Q: The target is L-dopachrome isomerase from Desulfatibacillum, and the binder is an antibody Fv. Residues are numbered sequentially along each chain shown.
Target sequence: MPLIKIETNQAISEPARQGVMEKASAFVANLFGKTEQYVMVTLEPGKDMMFGATTGPTAQVTIKKIGLDAEKCSEYAKAVCDFLQQELDVPPDRVFAAFEDVNPKQLGWNGKTFG
Starting design: VH: DVQLQESGPSLVKPSQTLSLTCSVTGDPESIDGVSWIRKFPGNRLEYMGFVDMRGDTFYNPSLKSRISITRDTSKNQYYLDLNSVTTEDTATYYCANDALQYWGQGTLVTVSA VL: DIVLTQSPATLSVTPGNSVSLSCRASQSISGKLHWYQQKSHESPRLLIKYGSMKHSGIPSRFSGSGSGTDFTLSINSVETEDFGMYFCQQFKNGRATFGGGTKLEIK

Folding the sequences together gives this model.
């Protein structure tokens, strides 16, 4: 049940946005060894963003997942940075990656929770 | 690392129900559910279905009337029941995680009189 | 359902040579094809995910390519341990389908 939200000031043309979302879905599924069946991607390009008092390329990624292992988040953060550099040309030193472990009793789908 | 292992009978008579168990050990958090796959003589693979962490199931339509996949969360065990078997159900049966990355060793089930 | 067609059914190769195995989908699967190896008396082993992503621990001689409906598994400089069955697989609508397999055997 990974949810990934990508916020960036990088522009992504309308025709290219679906391709980026497809790659993000595969990326997060692969990162956690899951299928894409319950993966949600939110992509927000062209945002007004500043990091380190500058407006150069930057991104914030939020990942929510049931059973997220905090001890692996350093590894996950590196993978997120590699993905954003490759796909959006955002340098790793201008990326925040935030990880949230979700209680299955507090995540709903199809009218029921997972807990 | 997660480990999956199939168990159950190796011989079942026609018209009976084939019942198998998949036991999951190691890292159960890497498992959101279990899929069942079988390999027929002649090396053809068939995806049978899966059950997720909520108990929601999805079955191959060709098996829909005969298959039941269930779980016992307290035991980290998953179950396959295939009703009304024939000799054409003779196969090696595997359990795997939902992404088909971790597979059990497989168990050969022969259906014969 | 999506039908995956693998060719050839059997491929004979001398160790050290390179080979390519083909998988064709009956409709576009957005590059989301997976490849497995299965040796005699072993479980399937995942090699390639999502068309071209190498699974952890897979030797560099394996690579995947293709998009849309046409996919290729390439093995550069086949080793004796590579002989066995190769299957392609995809997920759609909560279920997987597999190709019919390619047997890689020693020439």
């Amino acid at each position: 049940m990974p949810l990934i939200k990508i916020e960036t000031n990088q522009a992504i043309s309308e025709p290219a946005r679906q391709g980026v979302m497809e790659k993000a879905s595969a990326f997060v599924a692969n990162l956690f060894g899951k299928t894409e069946q319950y993966v949600m991607v939110t992509l927000e390009p062209g945002k007004d963003m500043m990091f380190g008092a500058t407006t150069g390329p930057t991104a914030q990624v939020t990942i929510k997942k049931i059973g997220l292992d905090a001890e692996k988040c350093s590894e996950y953060a590196k993978a997120v940075c590699d993905f954003l550099q490759q796909e959006l040309d955002v340098p790793p030193d201008r990326v925040f990656a935030a990880f949230e472990d979700v209680n299955p009793k507090q995540l709903g789908w199809n009218g029921k929770t997972f807990g | 690392d997660v480990q999956l292992q199939e168990s159950g009978p190796s011989l079942v008579k026609p018209s009976q129900t084939l019942s198998l168990t998949c036991s999951v050990t190691g890292d159960p958090e890497s498992i959101d559910g279990v899929s069942w796959i079988r390999k027929f003589p002649g090396n053809r693979l068939e995806y049978m279905g899966f059950v997720d962490m909520r108990g929601d199931t999805f079955y191959n339509p060709s098996l829909k009337s005969r298959i039941s996949i269930t779980r016992d969360t307290s035991k980290n065990q998953y179950y396959l029941d295939l009703n009304s078997v024939t000799t054409e159900d003779t196969a090696t049966y595997y359990c795997a995680n939902d992404a088909l990355q971790y597979w059990g060793q497989g168990t050969l089930v022969t259906v014969s009189a | 359902d999506i039908v995956l067609t693998q060719s050839p059914a059997t491929l004979s190769v001398t160790p050290g040579n390179s080979v390519s195995l083909s998988c064709r989908a009956s409709q576009s699967i957005s590059g989301k094809l997976h490849w497995y190896q299965q040796k005699s008396h072993e479980s399937p082993r995942l090699l390639i995910k999502y068309g071209s992503m190498k699974h952890s621990g897979i030797p560099s001689r394996f690579s995947g390519s293709g998009s849309g409906t046409d996919f290729t598994l390439s093995i550069n400089s086949v080793e004796t341990e590579d002989f066995g069955m190769y299957f392609c697989q995809q997920f759609k609508n909560g279920r997987a389908t597999f190709g019919g397999g390619t047997k890689l055997e020693i020439k």
How does the binder sit?

A: It lies across a surface where target M1, K34 to Y38 and W109 to F114 face VH, while helix residues E22, A26 and N30 face mostly VL. In VH, the R54 side chain H-bonds to the backbone of W109 and packs on W109, K112 and F114. M53 packs on M1 and F114, D52 H-bonds to Y38, and D32 forms a salt bridge with K34. In VL, K32 pairs with E36, K49 H-bonds to N30, and Y50 packs on A26, N30 and E36. All of this is computed, not measured: each effect comes from comparing how a structure prediction model rates the interfaces.

Q: How would you characterise the impact of VH M to P at position 53, VH R to K at position 54 and VL M to E at position 53 on the bound state?

A: The bound state is predicted to be strongly destabilised, so the working design stays. All three positions are in CDR2 loops. VH M53 and R54 cover M1, W109, K112 and F114, and VL M53 packs on N30. The model settles on no reliable placement for the replacements. Lysine keeps arginine's positive charge, so charge alone evidently doesn't rescue this set.

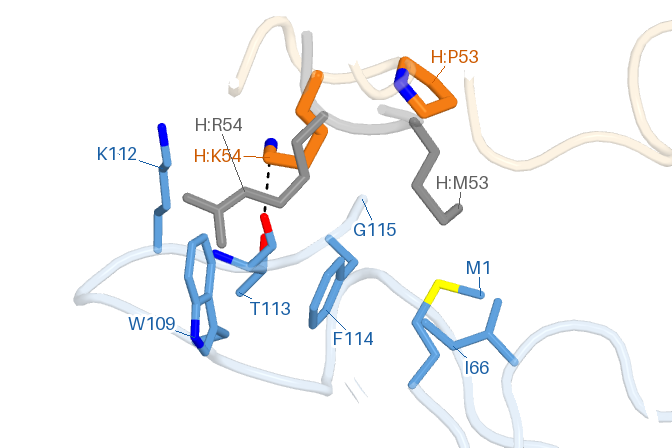
VH R54K and M53P near target M1, W109, K112 and F114, with the old side chains gray, the new ones orange and the target blue. Here and below, any dashes link polar atoms that lie close in one sampled model; only those that persist from model to model count as bonds in the text.

Q: Identify the impact of VH I to Y at position 31, D to S at position 32 and R to H at position 54 on binding strength.

A: Binding strength is predicted to decrease, by a large margin, and the working design is kept. In CDR-H1, I31 only grazes target K34, while D32 pairs with it. The new contacts can't be read with confidence. Histidine is shorter than arginine and usually less charged, so it probably replaces R54's contacts poorly.

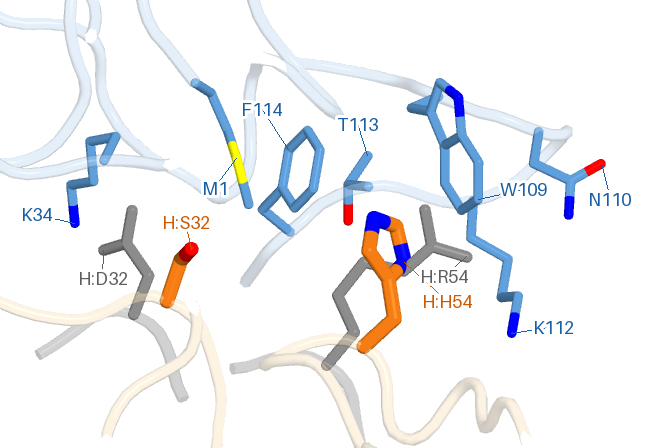
VH R54H and D32S near target K34, W109, K112 and F114.

Q: Would you be able to tell me whether VH S to G at position 30, R to Y at position 54 and D to S at position 98 damage the interface?

A: Yes, binding likely suffers, plainly though not drastically, and the changes are dropped. The S30 backbone H-bonds to K34, and D98 in CDR-H3 packs on T35. The altered contacts are again unclear. Tyrosine at 54 offers a ring but no positive charge, which may be part of the cost.

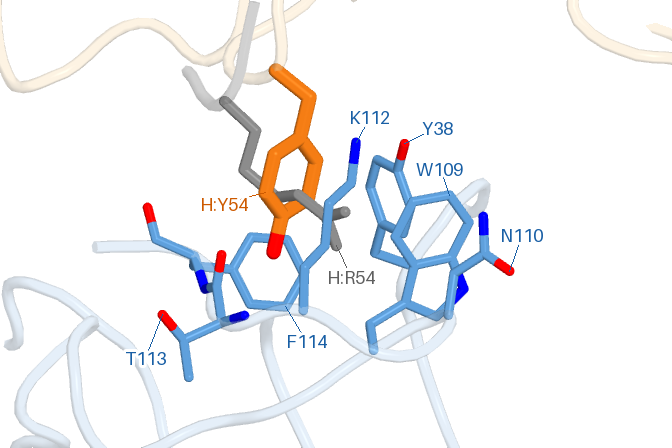
VH R54Y near target Y38, W109, K112 and F114.

Q: How would you characterise the impact of VH D to L at position 32, VH A to T at position 99 and VL Y to N at position 50 on the bound state?

A: The bound state is predicted to be strongly destabilised, and the working design stands. D32 and A99 both pack on K34, and VL Y50, in CDR-L2, lies over A26, N30 and E36. The model gives no dependable view of the new side chains. Asparagine lacks tyrosine's aromatic ring, so it probably covers less of that helix.

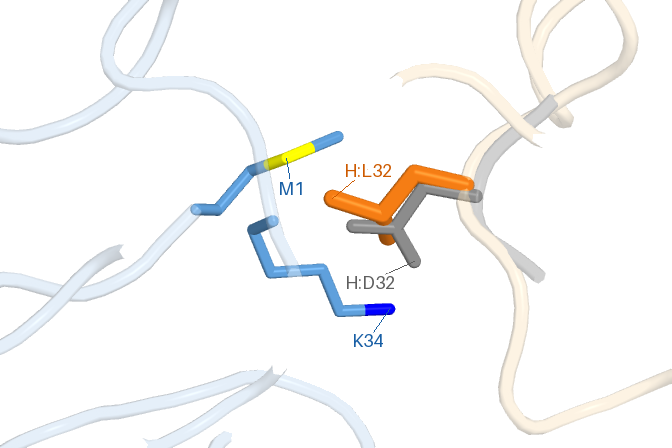
VH D32L near target M1 and K34, laid onto the earlier design's pose.

Q: Identify the impact of VH D to E at position 32, VH F to W at position 50 and VL Y to P at position 50 on binding strength.

A: A large decrease in binding strength is predicted, so nothing is carried forward. VH F50 packs on Q37 before the change; afterwards, no contact is trustworthy. Glutamate keeps the negative charge at 32, so lost charge there can't be the explanation. Proline, like asparagine, removes the ring at VL 50, a plausible contributor.

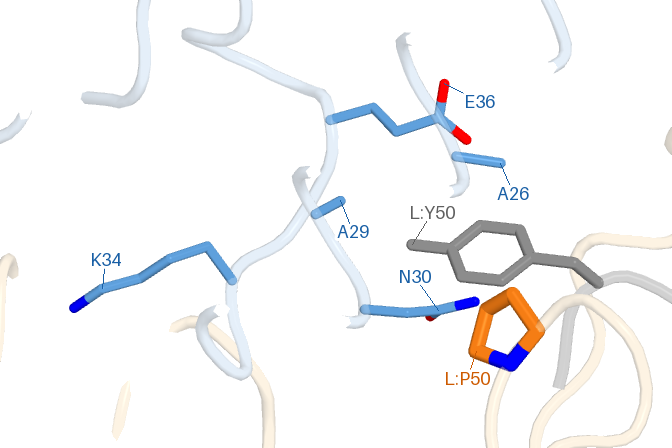
VL Y50P near target A26, A29, N30 and E36.

Q: Would you be able to tell me whether VH E to W at position 29, VH D to Y at position 56 and VL K to S at position 49 damage the interface?

A: No, binding likely holds at about the same level, and the working design is retained. E29 has no steady contact, but W29 packs on M1, I66, G67, P104 and F114. Y56 makes no steady contact, and S49 keeps the H-bond to N30. Meanwhile, R54 loses its H-bond to the W109 backbone and VL K32 its packing on E36. Gains and losses probably offset each other.

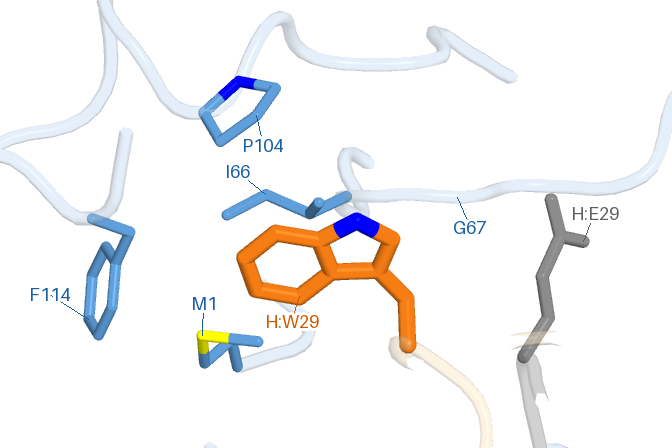
VH E29W near target M1, I66, G67, P104 and F114.

Q: How would you characterise the impact of VH I to Y at position 31, VL G to F at position 31 and VL M to I at position 53 on the bound state?

A: The bound state is predicted to be strongly stabilised, and all three changes enter the working design. VL G31, in CDR-L1, touches nothing steadily; F31 packs on E22, K23 and A26. VH Y31 still only brushes K34, and VL I53 has a lighter hold on N30 than M53 had. Nearby, VL S30 gains an H-bond to E22, and the VL G94 backbone gains one to Q37. F31's added hydrophobic surface probably helps, but its share isn't isolated.

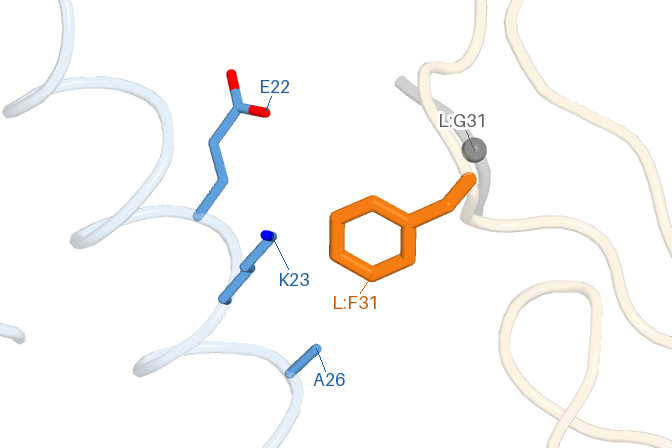
VL G31F near target E22, K23 and A26.

Q: Identify the impact of VH D to W at position 32, VH R to F at position 54 and VL Y to D at position 50 on binding strength.

A: Binding strength is predicted to decrease greatly, and the working design is unchanged. W32 spreads over M1, P2, K34, Q37 and Y38 but gives up the salt bridge with K34. F54 still packs on W109, K112 and F114, yet loses R54's H-bonds to the backbones of W109 and K112. D50 swaps packing on A26 and N30 for an H-bond to N30. Extra aromatic contact apparently doesn't repay the polar contacts lost.

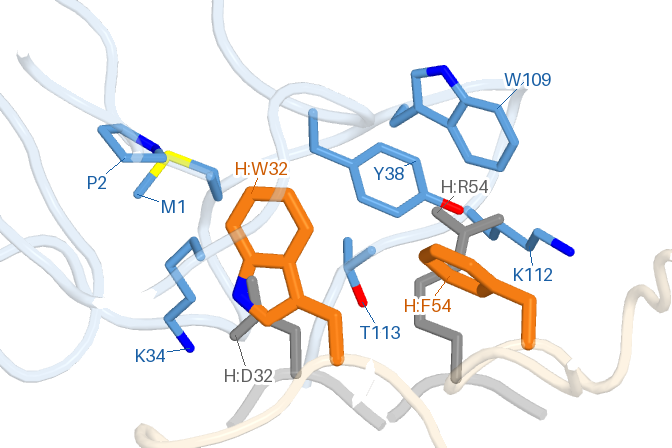
VH R54F and D32W near target M1, P2, K34, Y38, W109 and K112.

Q: Would you be able to tell me whether VL K to Y at position 49 damages the interface?

A: Yes, binding likely suffers badly, and K49 stays. This framework residue H-bonds to N30. Y49 keeps that bond and adds packing on N30, while VH R54 loses its H-bond to the K112 backbone. As the only change here, it carries the blame, but these contacts don't explain so large a drop.

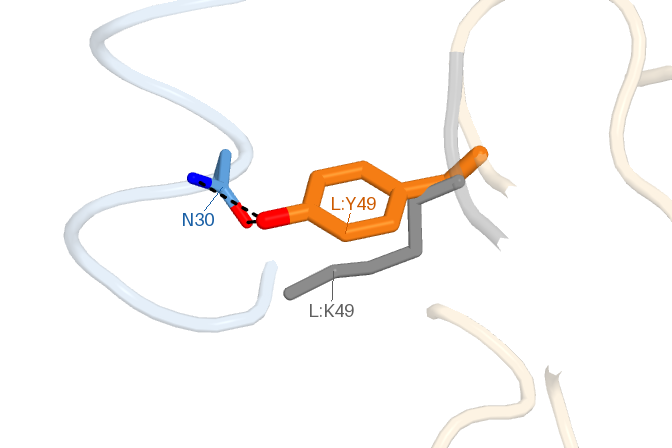
VL K49Y near target N30.

Q: How would you characterise the impact of VL K to R at position 32 on the bound state?

A: The bound state is predicted to be stabilised, and R32 joins the working design. K32, in CDR-L1, forms a salt bridge with E36. R32 pairs with both E22 and E36 and packs on both. Made alone, the change earns the credit, probably through that second acidic partner.

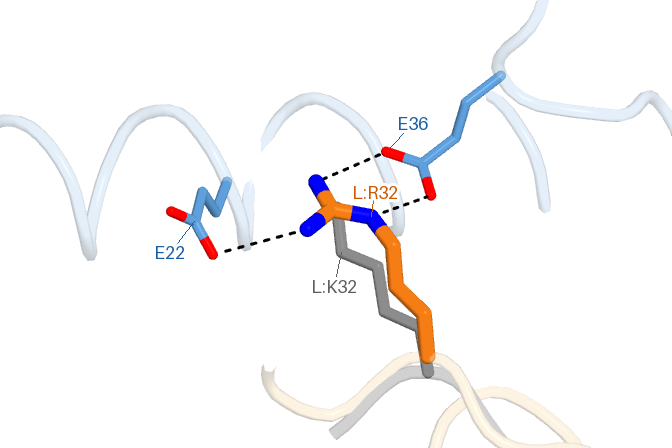
VL K32R near target E22 and E36.

Q: Identify the impact of VH D to S at position 32, M to P at position 53 and D to E at position 98 on binding strength.

A: Binding strength is predicted to be essentially unaffected, and the changes aren't adopted. S32 loses the salt bridge with K34, and P53 keeps M1 but loses F114. E98 gains H-bonds to T35's side chain and backbone, and Y31 now packs on I66 and P104. The new contacts probably compensate for the lost ones.

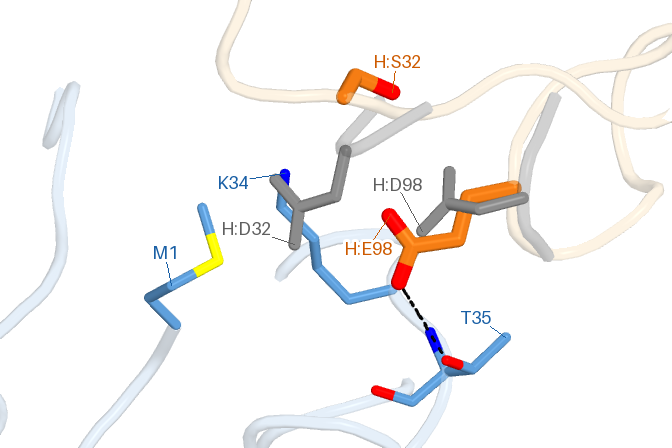
VH D98E and D32S near target M1, K34 and T35.

Q: Would you be able to tell me whether VH R to G at position 54, VH N to D at position 97 and VL R to F at position 32 damage the interface?

A: Yes, binding likely suffers severely, and the working design remains. N97 only skims G33, but R54 and VL R32 are both well engaged. The new arrangement isn't predicted reliably. Glycine has no side chain to replace arginine's, and phenylalanine can't form salt bridges with E22 and E36, so both may contribute.

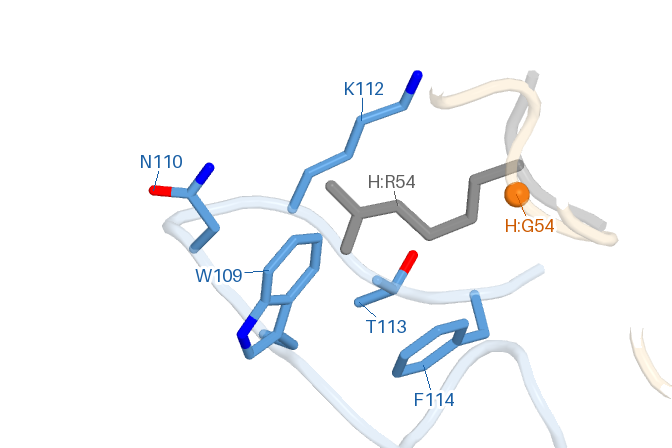
VH R54G near target W109, K112 and F114, laid onto the earlier design's pose.

Q: How would you characterise the impact of VH M to V at position 53, VH R to L at position 54 and VL G to K at position 94 on the bound state?

A: The bound state is predicted to be plainly destabilised, so the changes are set aside. V53 loses M1 and F114. L54 packs on Y38, W109 and F114, but the side chain's H-bonds to the W109 and K112 backbones are gone. K94 loses its backbone H-bond to Q37. Leucine's nonpolar side chain probably can't satisfy the polar part of R54's role.

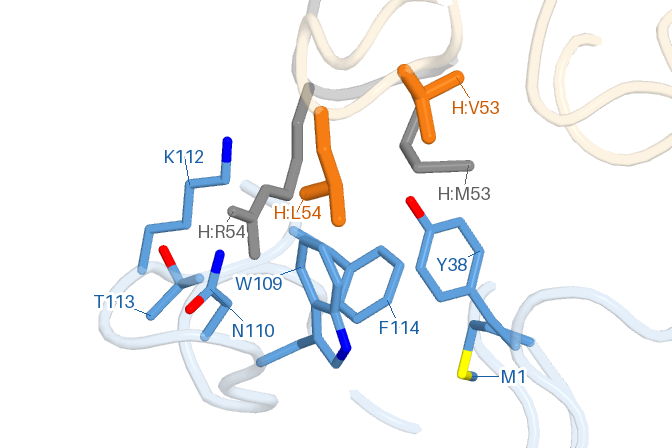
VH R54L and M53V near target M1, Y38, W109, K112 and F114.

Q: Identify the impact of VH D to E at position 98 on binding strength.

A: Binding strength is predicted to be about the same, and the change isn't kept. D98 merely brushes K34 and T35, whereas E98 packs on T35 and H-bonds to its side chain and backbone. F58 also packs on Q37. The contacts alone don't show why these additions bring no clear gain.

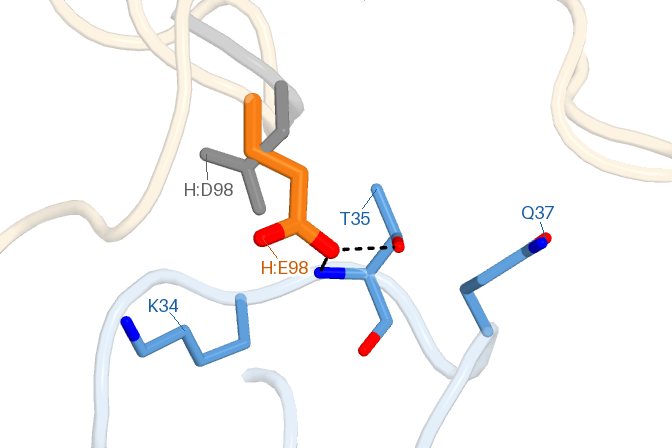
VH D98E near target K34, T35 and Q37.

Q: Would you be able to tell me whether VH D to E at position 98, VL S to K at position 30 and VL L to V at position 33 damage the interface?

A: No, they likely benefit binding, and all three are carried forward. E98 makes the same T35 contacts as before. K30 replaces S30's H-bond to E22 with packing and a salt bridge, while position 33 has no steady contact before or after. Since E98 alone is neutral, the gain probably needs K30, V33 or both; opposite charge at E22 favors K30, but nothing separates them.

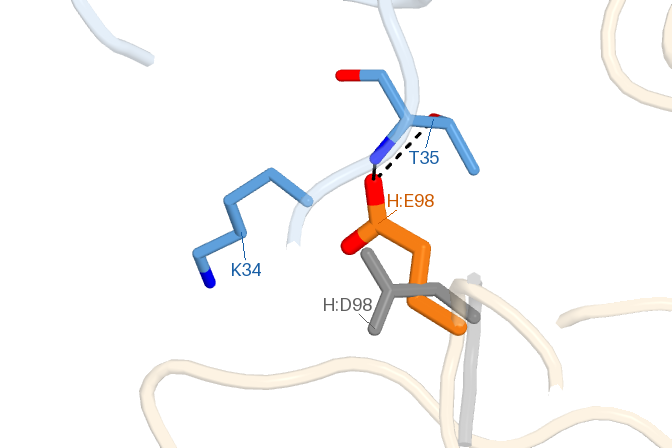
VH D98E near target K34 and T35.

Q: Which design is best overall, and what does this target want from a binder?

A: The best is the last working design, predicted to be far better than the start, though whether it binds is unknown.
Best design: VH: DVQLQESGPSLVKPSQTLSLTCSVTGDPESYDGVSWIRKFPGNRLEYMGFVDMRGDTFYNPSLKSRISITRDTSKNQYYLDLNSVTTEDTATYYCANEALQYWGQGTLVTVSA VL: DIVLTQSPATLSVTPGNSVSLSCRASQSIKFRVHWYQQKSHESPRLLIKYGSIKHSGIPSRFSGSGSGTDFTLSINSVETEDFGMYFCQQFKNGRATFGGGTKLEIK

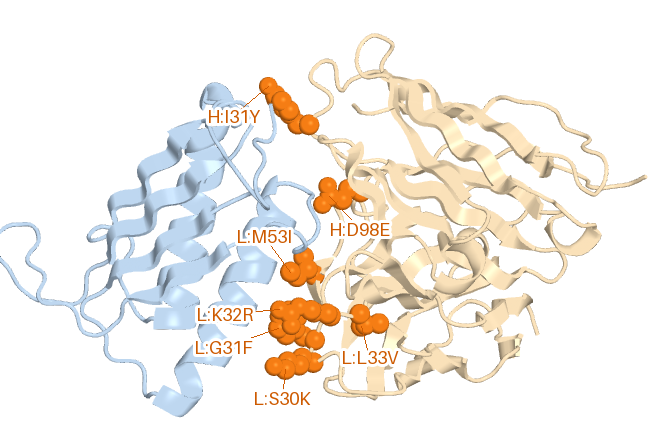
The whole final complex, with the target pale blue, the binder pale orange and the side chains that differ from the start as orange spheres.

A: The predictions favor a positive VL edge facing E22 and E36. Arginine at VL 32 is the clearest gain, lysine at 30 is a likely helper, and phenylalanine at 31 adds packing on E22 and A26. VL 50 seems to want tyrosine: asparagine, proline and aspartate all appear in weaker sets, though never alone. At VL 49, avoid tyrosine; serine is tolerated in one mixed set.

In VH, keep arginine at 54, where it combines H-bonds to the W109 and K112 backbones with packing. Lysine, histidine, tyrosine, phenylalanine, leucine and glycine all accompany losses, again never alone. Methionine at 53 suits M1 and F114, though proline is tolerated once. Glutamate at 98 engages T35 but is neutral by itself. The D32 salt bridge with K34 looks less essential, since serine there appears in one neutral set as well as one poor one.